Substitutions in a nanobody designed against TnpV

The target is the TnpV protein from Eubacteriales.

Target sequence: MEITYRQVGDYLLPELELRSEEIRIIGKYGMLRRTYLKEYKPGWYQSMILTGKLDKHLADVEEQATIRFEQIVKQMKKAEGVTEELKNENQFVWIQKMNNIQARAMEIIGEELIFV

Starting nanobody, numbered sequentially along the chain: EVQLVESGGGLVQPGGSLRLSCAASGFTFRFYRIAWFRQAPGKEREGVSGILAGSGSTYYADSVKGRFTISSDNAKNTVYLQMNSLRPEDTAVYYCARSILTSYGFLFASGYSYWGKGTLVTVSS

The two are predicted to dock like this:
Amino acid sequence: MEITYRQVGDYLLPELELRSEEIRIIGKYGMLRRTYLKEYKPGWYQSMILTGKLDKHLADVEEQATIRFEQIVKQMKKAEGVTEELKNENQFVWIQKMNNIQARAMEIIGEELIFV
Amino acid sequence: EVQLVESGGGLVQPGGSLRLSCAASGFTFRFYRIAWFRQAPGKEREGVSGILAGSGSTYYADSVKGRFTISSDNAKNTVYLQMNSLRPEDTAVYYCARSILTSYGFLFASGYSYWGKGTLVTVSS
């Protein structure tokens, strides 16, 4: 862990900087995955804690889910004609279609990567 | 497989009460939000009430606030809608829907990806 300082008024205050594996940010998908493992797969969860693999697993799930979500949304937008032209012609319909695409994409992510 | 099964609909007089049930299976219930929507003949589907299955937080459309109460029994994976002081304008097919807990508006139908088949509620003298 490297400690850096920043100036606040006349004082230098320490800033905690996390390095190494902690640089990989555990976002929304990683936090859902952790909660799922802890509550529904407790043996697997404990195994990952004991072997020191949990943080990497959660970061990997976050990264994979982020990439997969964007891929699914892009594919659904193309398949369903959700384009900039639609947005300009009827913004309300475009918003409704985008909301639905994102909801369906999240369901796929949950089924494929998070709640397994 | 994922299933949402509504029940409890029927015919009731104005001022009466009904309790709808939405039985859920095939998914990890606690990580989802569950909402009731309704659709009257010739009208668009509208949000009625919703609940976060994990926290128990609830939401209501203004038109039903104070008359309807949503609740969940997480042990049975079931959401209930207690409908009191029913009015003829409450007549509709009532649908149960789910989505993963997200930032989308709770009562917007477009934010829900999985829907039950519906149960008919008729409020008539």

All structures and outcomes described here are computational predictions, and none comes from a binding experiment.

(1) The substitution p.Ser110Val, in CDR3, underperforms the starting design in silico. Binder Ser110 lies against target Gln96, and its backbone hydrogen-bonds to that of target Asn100. With valine, no reliable complex is predicted. A β-branched side chain may be hard to accommodate where the main chains approach so closely.

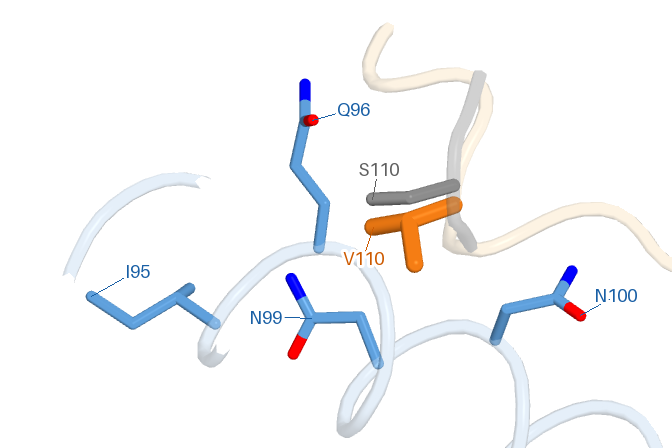
Close-up of p.Ser110Val overlaid on the earlier pose, with the old side chain gray, the new one orange and target residues, including Gln96 and Asn100, blue. These views use one predicted model apiece and draw its polar contacts as dashes; only those that persist from model to model count as bonds in the text.

(2) In CDR1, p.Phe31Asn is predicted to be damaging. Binder Phe31 rests on a largely aromatic patch formed by target Thr35, Tyr36, Tyr40 and Phe115, whereas the variant cannot be placed with confidence. The small, polar asparagine is probably a poor replacement for a ring that covers this nonpolar surface.

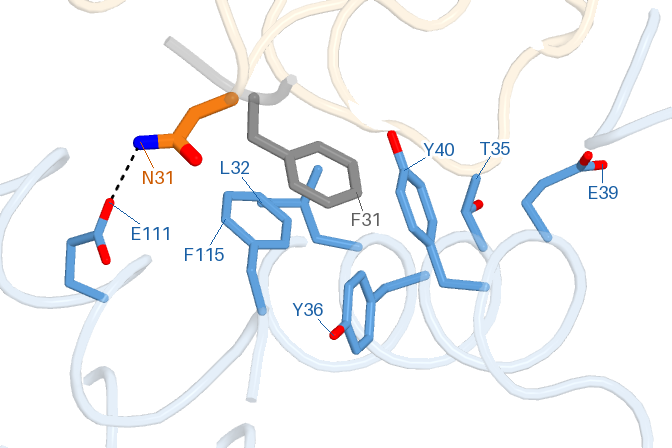
The p.Phe31Asn site with target Thr35, Tyr36, Tyr40 and Phe115.

(3) A design carrying p.Ile100Asp in CDR3 underperforms the starting sequence in silico. Binder Ile100 contacts target Met106, Glu107 and Phe115, and the aspartate variant has no well-defined binding mode. A carboxylate here would plausibly both give up hydrophobic contact and repel target Glu107.

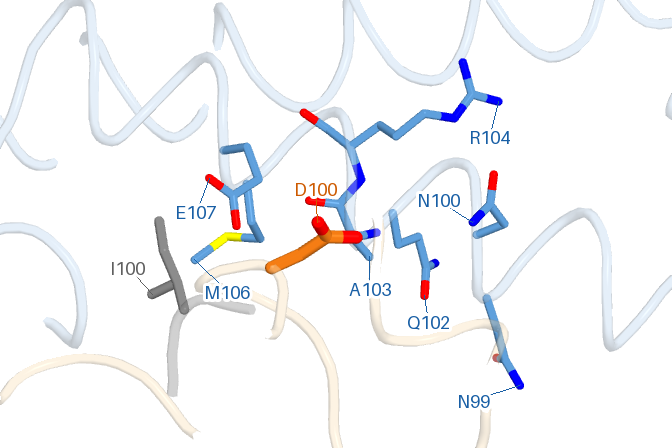
Overlay of p.Ile100Asp on the earlier pose, with target Ala103, Met106 and Glu107.

(4) The CDR1 substitution p.Phe31Tyr is predicted to be damaging. Tyrosine retains the ring that meets target Thr35, Tyr36, Tyr40 and Phe115, yet the modelled complex becomes uncertain. Together with step 2, this suggests that the patch disfavors polar groups at binder position 31, although the added hydroxyl may also simply lack room.

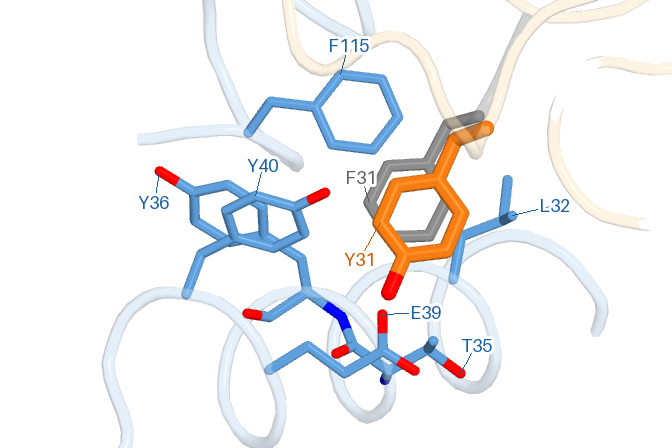
Target Tyr36, Tyr40 and Phe115 around p.Phe31Tyr, overlaid on the earlier pose.

(5) Made together in CDR3, p.Ser110Gly and p.Gly111Glu underperform the starting design in silico. Binder Ser110 engages target Gln96 and Asn100, while binder Gly111 only grazes target Ala103. The double variant yields no dependable pose. Glycine at 110 could loosen the loop and glutamate at 111 could crowd it, but their effects cannot be separated.

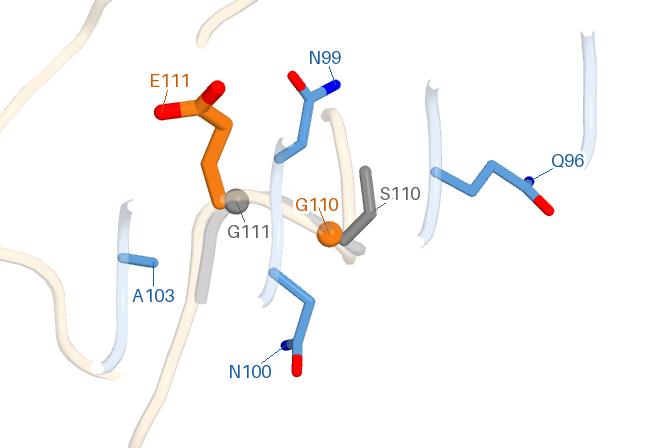
Overlay of p.Ser110Gly and p.Gly111Glu on the earlier pose, with target Gln96, Asn100 and Ala103.

(6) The prediction for p.Arg30Gly, in CDR1, is that it is damaging, so the starting sequence remains the best design so far. Binder Arg30 lies along target Glu39 and forms a salt bridge with it. Glycine can supply neither interaction, which may explain why the variant is not confidently positioned.

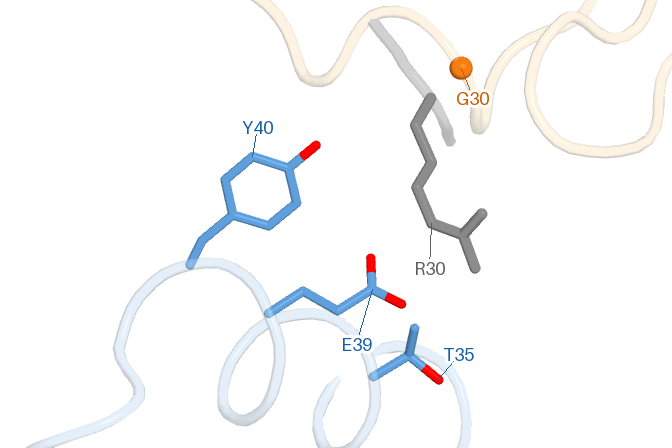
Target Thr35, Glu39 and Tyr40 beside p.Arg30Gly, overlaid on the earlier pose.

(7) With p.Ile100Phe, the nanobody outperforms the starting design in silico and becomes the best design so far. Binder Phe100 keeps the contacts with target Met106 and Phe115, gives up packing against Glu107, and reaches target Leu32, Gly110 and Ile114. Nearby, binder Phe31 gains contact with target Leu32, and binder Leu101 with target Tyr29 and Leu32. The ring appears to fill this hydrophobic site more fully than isoleucine, consistent with the damaging effect of aspartate in step 3.

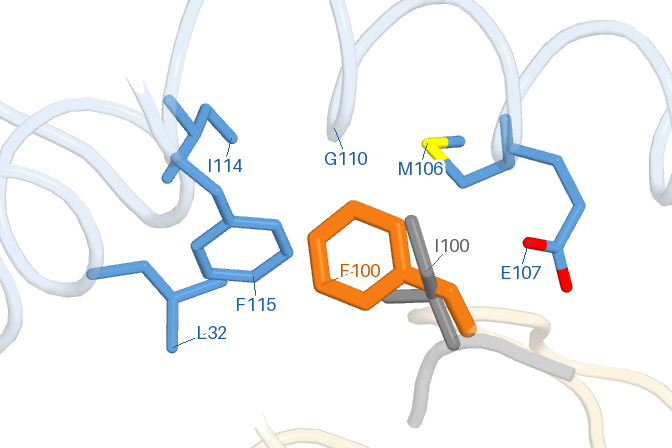
The p.Ile100Phe site with target Leu32, Met106, Gly110, Ile114 and Phe115.

(8) The substitution p.Arg30Lys is predicted to be tolerated, performing about as well as the best design so far. Lysine preserves the salt bridge to target Glu39, though not the packing that arginine adds. Set beside step 6, this suggests that positive charge is the main requirement. Binder Arg30 is retained.

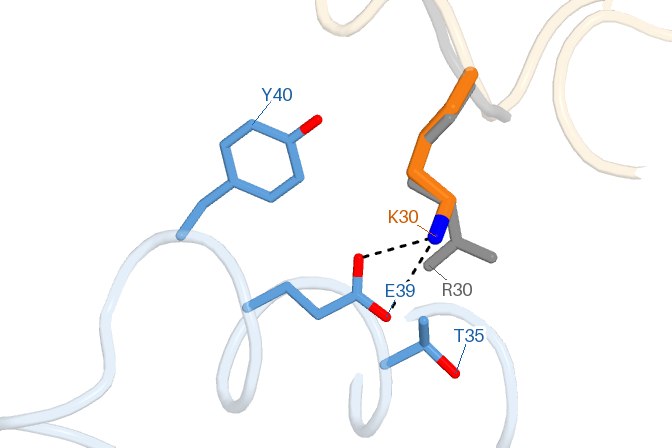
Close-up of p.Arg30Lys with target Thr35, Glu39 and Tyr40.

(9) In CDR3, p.Gly111Phe is predicted to be severely damaging. Binder Gly111 only brushes target Asn99 and Ala103, and the variant has no reliable placement. Such light contacts do not account for so large an effect. Glycine may be needed for its small size or for the backbone shapes it allows, which would also fit step 5.

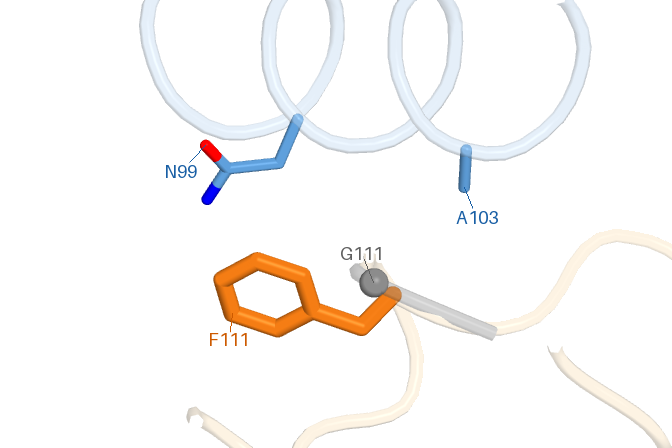
The p.Gly111Phe site with target Asn99 and Ala103.

(10) The CDR3 variant p.Leu101Trp underperforms the best design so far in silico. Binder Leu101 sits among target Tyr29, Leu32 and Met106, and with tryptophan the arrangement of the complex is uncertain. Although the site is hydrophobic, the rigid indole is probably too bulky for it.

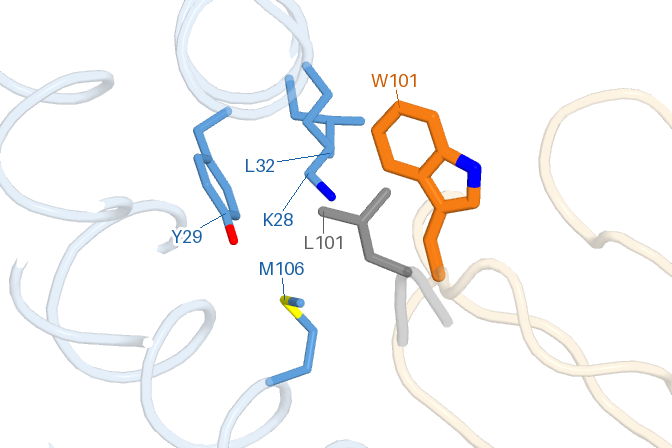
Overlay of p.Leu101Trp on the earlier pose, with target Tyr29, Leu32 and Met106.

(11) Introducing p.Ser110Tyr is predicted to be strongly damaging. In the best design so far, binder Ser110 touches target Gln96 and hydrogen-bonds with target Asn99 and Asn100, the latter through backbone atoms. No convincing pose emerges with tyrosine. As with valine, the likely difficulty is that this close, polar junction suits a small hydroxyl-bearing residue.

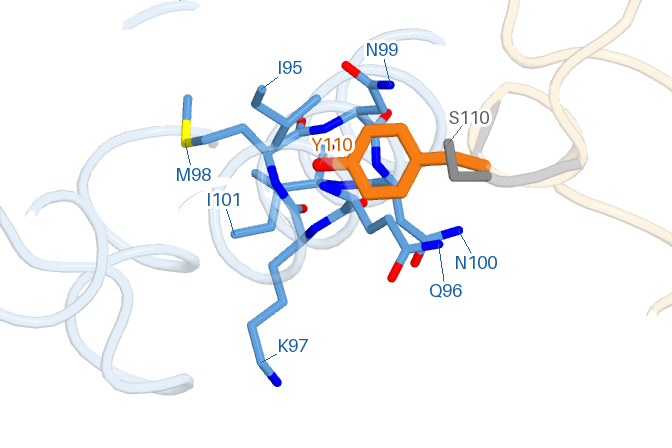
Target Gln96, Asn99 and Asn100 around p.Ser110Tyr, overlaid on the earlier pose.

(12) The CDR3 pair p.Arg98Ser and p.Tyr112Glu underperforms the best design so far by a wide margin in silico. Binder Arg98 forms a salt bridge with target Glu107, while binder Tyr112 makes only glancing contact with target Asn100 and Ala103. The variant cannot be positioned reliably. Removing a positive charge and adding a negative one may be unfavorable near target Glu107, but neither substitution is tested alone.

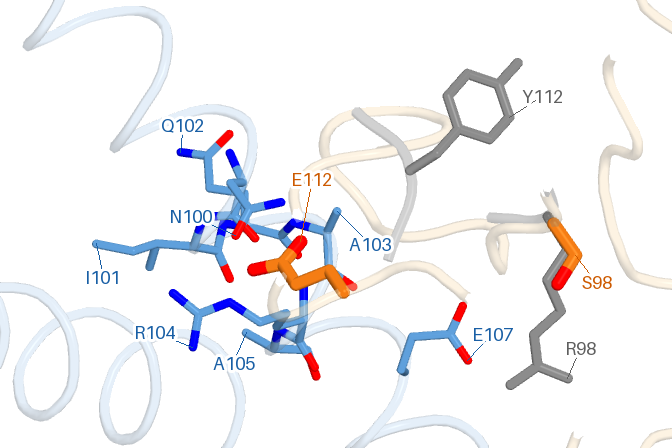
Overlay of p.Arg98Ser and p.Tyr112Glu on the earlier pose, with target Asn100, Ala103 and Glu107.

(13) The CDR3 substitution p.Ser113Thr is predicted to be advantageous and is carried forward with p.Ile100Phe. Binder Ser113 contacts target Arg104 and hydrogen-bonds to target Glu107. Threonine keeps these interactions and also packs against target Ala103 and Glu107. Its extra methyl group seems to improve the fit to the helix without sacrificing the hydroxyl.

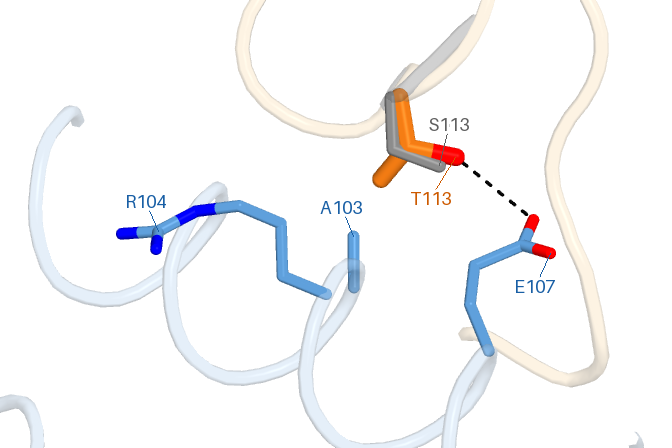
Close-up of p.Ser113Thr with target Ala103, Arg104 and Glu107, the old binder overlaid on the new pose.

(14) Combined in CDR3, p.Leu101Ile and p.Thr102Leu outperform the best design so far in silico, and both are kept. Beforehand, binder Leu101 occupies the patch of target Lys28, Tyr29, Leu32 and Met106, and binder Thr102 rests on target Ala103. Afterwards, binder Leu102 takes over that patch and makes a backbone hydrogen bond with target Gln102, while binder Ile101 touches target Leu32 and makes a backbone hydrogen bond with target Tyr5. Further backbone hydrogen bonds link binder Phe100 to target Glu107 and binder Tyr104 to target Gln102, and binder Ser103 now meets target Ala103. Binder Thr28 loses contact with target Tyr36, as does binder Tyr104 with target Asn99. The loop appears to shift register locally, keeping a leucine in the patch while improving its hydrogen bonding, and the gain can be assigned only to the pair.

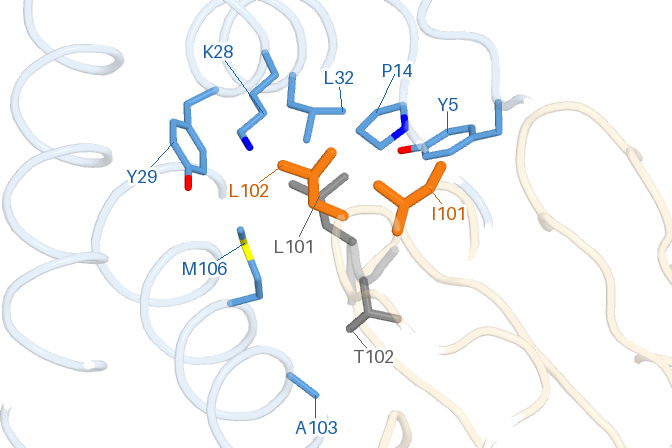
The p.Leu101Ile and p.Thr102Leu sites with target Tyr5, Lys28, Tyr29, Leu32 and Met106.

(15) In CDR1, p.Thr28Pro is predicted to be advantageous and joins the best design so far. Binder Thr28 contacts only target Tyr40, whereas proline lies against target Tyr36, Tyr40 and Phe115. Elsewhere, binder Tyr104 gains contact with target Leu13. Proline rings often stack well on aromatic side chains, and this one may also stiffen the loop.

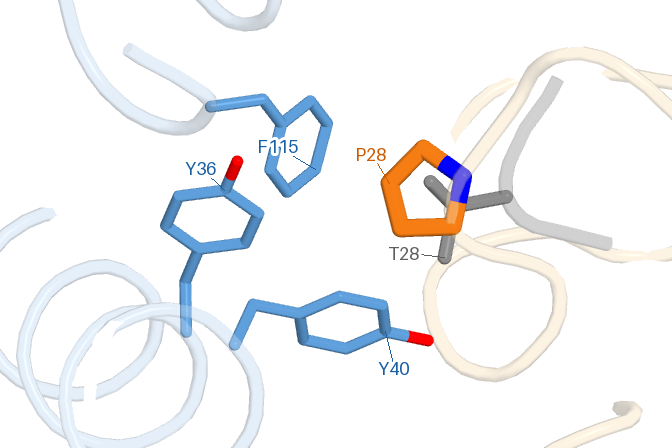
Close-up of p.Thr28Pro with target Tyr36, Tyr40 and Phe115.

(16) The variant p.Ile101Phe underperforms the best design so far in silico. Binder Ile101 by now lies against target Ile3 and keeps its backbone hydrogen bond with target Tyr5. Phenylalanine loses these strand contacts and touches target Leu32 instead. Large aromatic residues seem ill suited to position 101, as step 10 also suggests in a different loop arrangement.

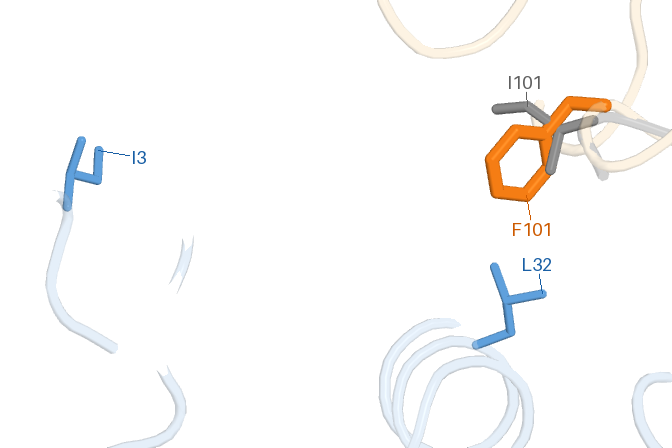
The p.Ile101Phe site with target Ile3 and Leu32.

(17) The substitution p.Leu102Gln is predicted to be severely damaging. Binder Leu102 nestles among target Lys28, Tyr29, Leu32 and Met106, whereas the glutamine scarcely reaches Lys28. The nanobody shifts on the target, and binder Leu52, Tyr59 and Phe100 lose their packing with target Tyr5, Leu12 and Ile114, respectively. A polar amide probably cannot replace leucine as an anchor in this patch.

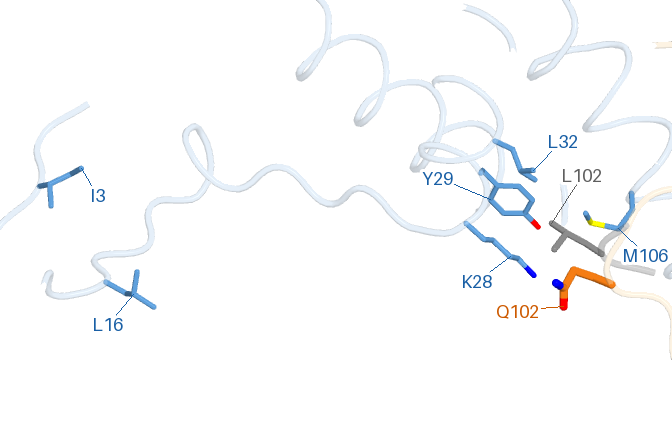
Close-up of p.Leu102Gln with target Lys28, Tyr29, Leu32 and Met106.

The best design overall is that of step 15, which carries p.Thr28Pro, p.Ile100Phe, p.Leu101Ile, p.Thr102Leu and p.Ser113Thr. It far outperforms the starting nanobody in silico, and its interface is predicted with confidence.

Final sequence: EVQLVESGGGLVQPGGSLRLSCAASGFPFRFYRIAWFRQAPGKEREGVSGILAGSGSTYYADSVKGRFTISSDNAKNTVYLQMNSLRPEDTAVYYCARSFILSYGFLFASGYTYWGKGTLVTVSS

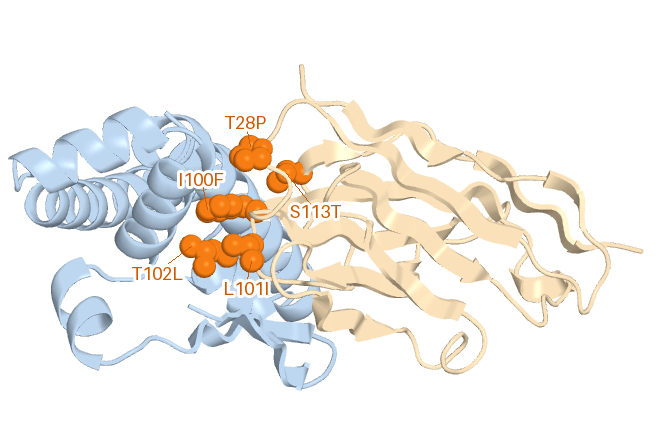
The whole final complex, with the target pale blue, the binder pale orange and side chains that differ from the start as orange spheres.

The predictions favor a binder that covers the nonpolar surface of the TnpV helices with well-fitted hydrophobic side chains. In the binder, this means proline at 28 and phenylalanine at 31 against target Tyr36, Tyr40 and Phe115, phenylalanine at 100 against target Leu32, Met106, Ile114 and Phe115, and leucine at 102 against target Tyr29, Leu32 and Met106. That leucine is favored in combination with isoleucine at 101, which reaches target Ile3 and Tyr5. Binder Leu52, Tyr59, Tyr104, Phe106, Leu107 and Phe108 extend the interface over the target's N-terminal strands and adjoining loop, although their preferences are untested.

Among the polar contacts, the predictions favor arginine or lysine at binder position 30 opposite target Glu39, serine at 110 beside target Gln96 and Asn100, and threonine at 113 for target Glu107. They also support keeping binder Gly111 and, less certainly, the salt bridge from binder Arg98 to target Glu107. They disfavor polar replacements for binder Phe31, Phe100 or Leu102, large aromatic residues at 101, added bulk at 110 or 111, and loss of the positive charge at 30.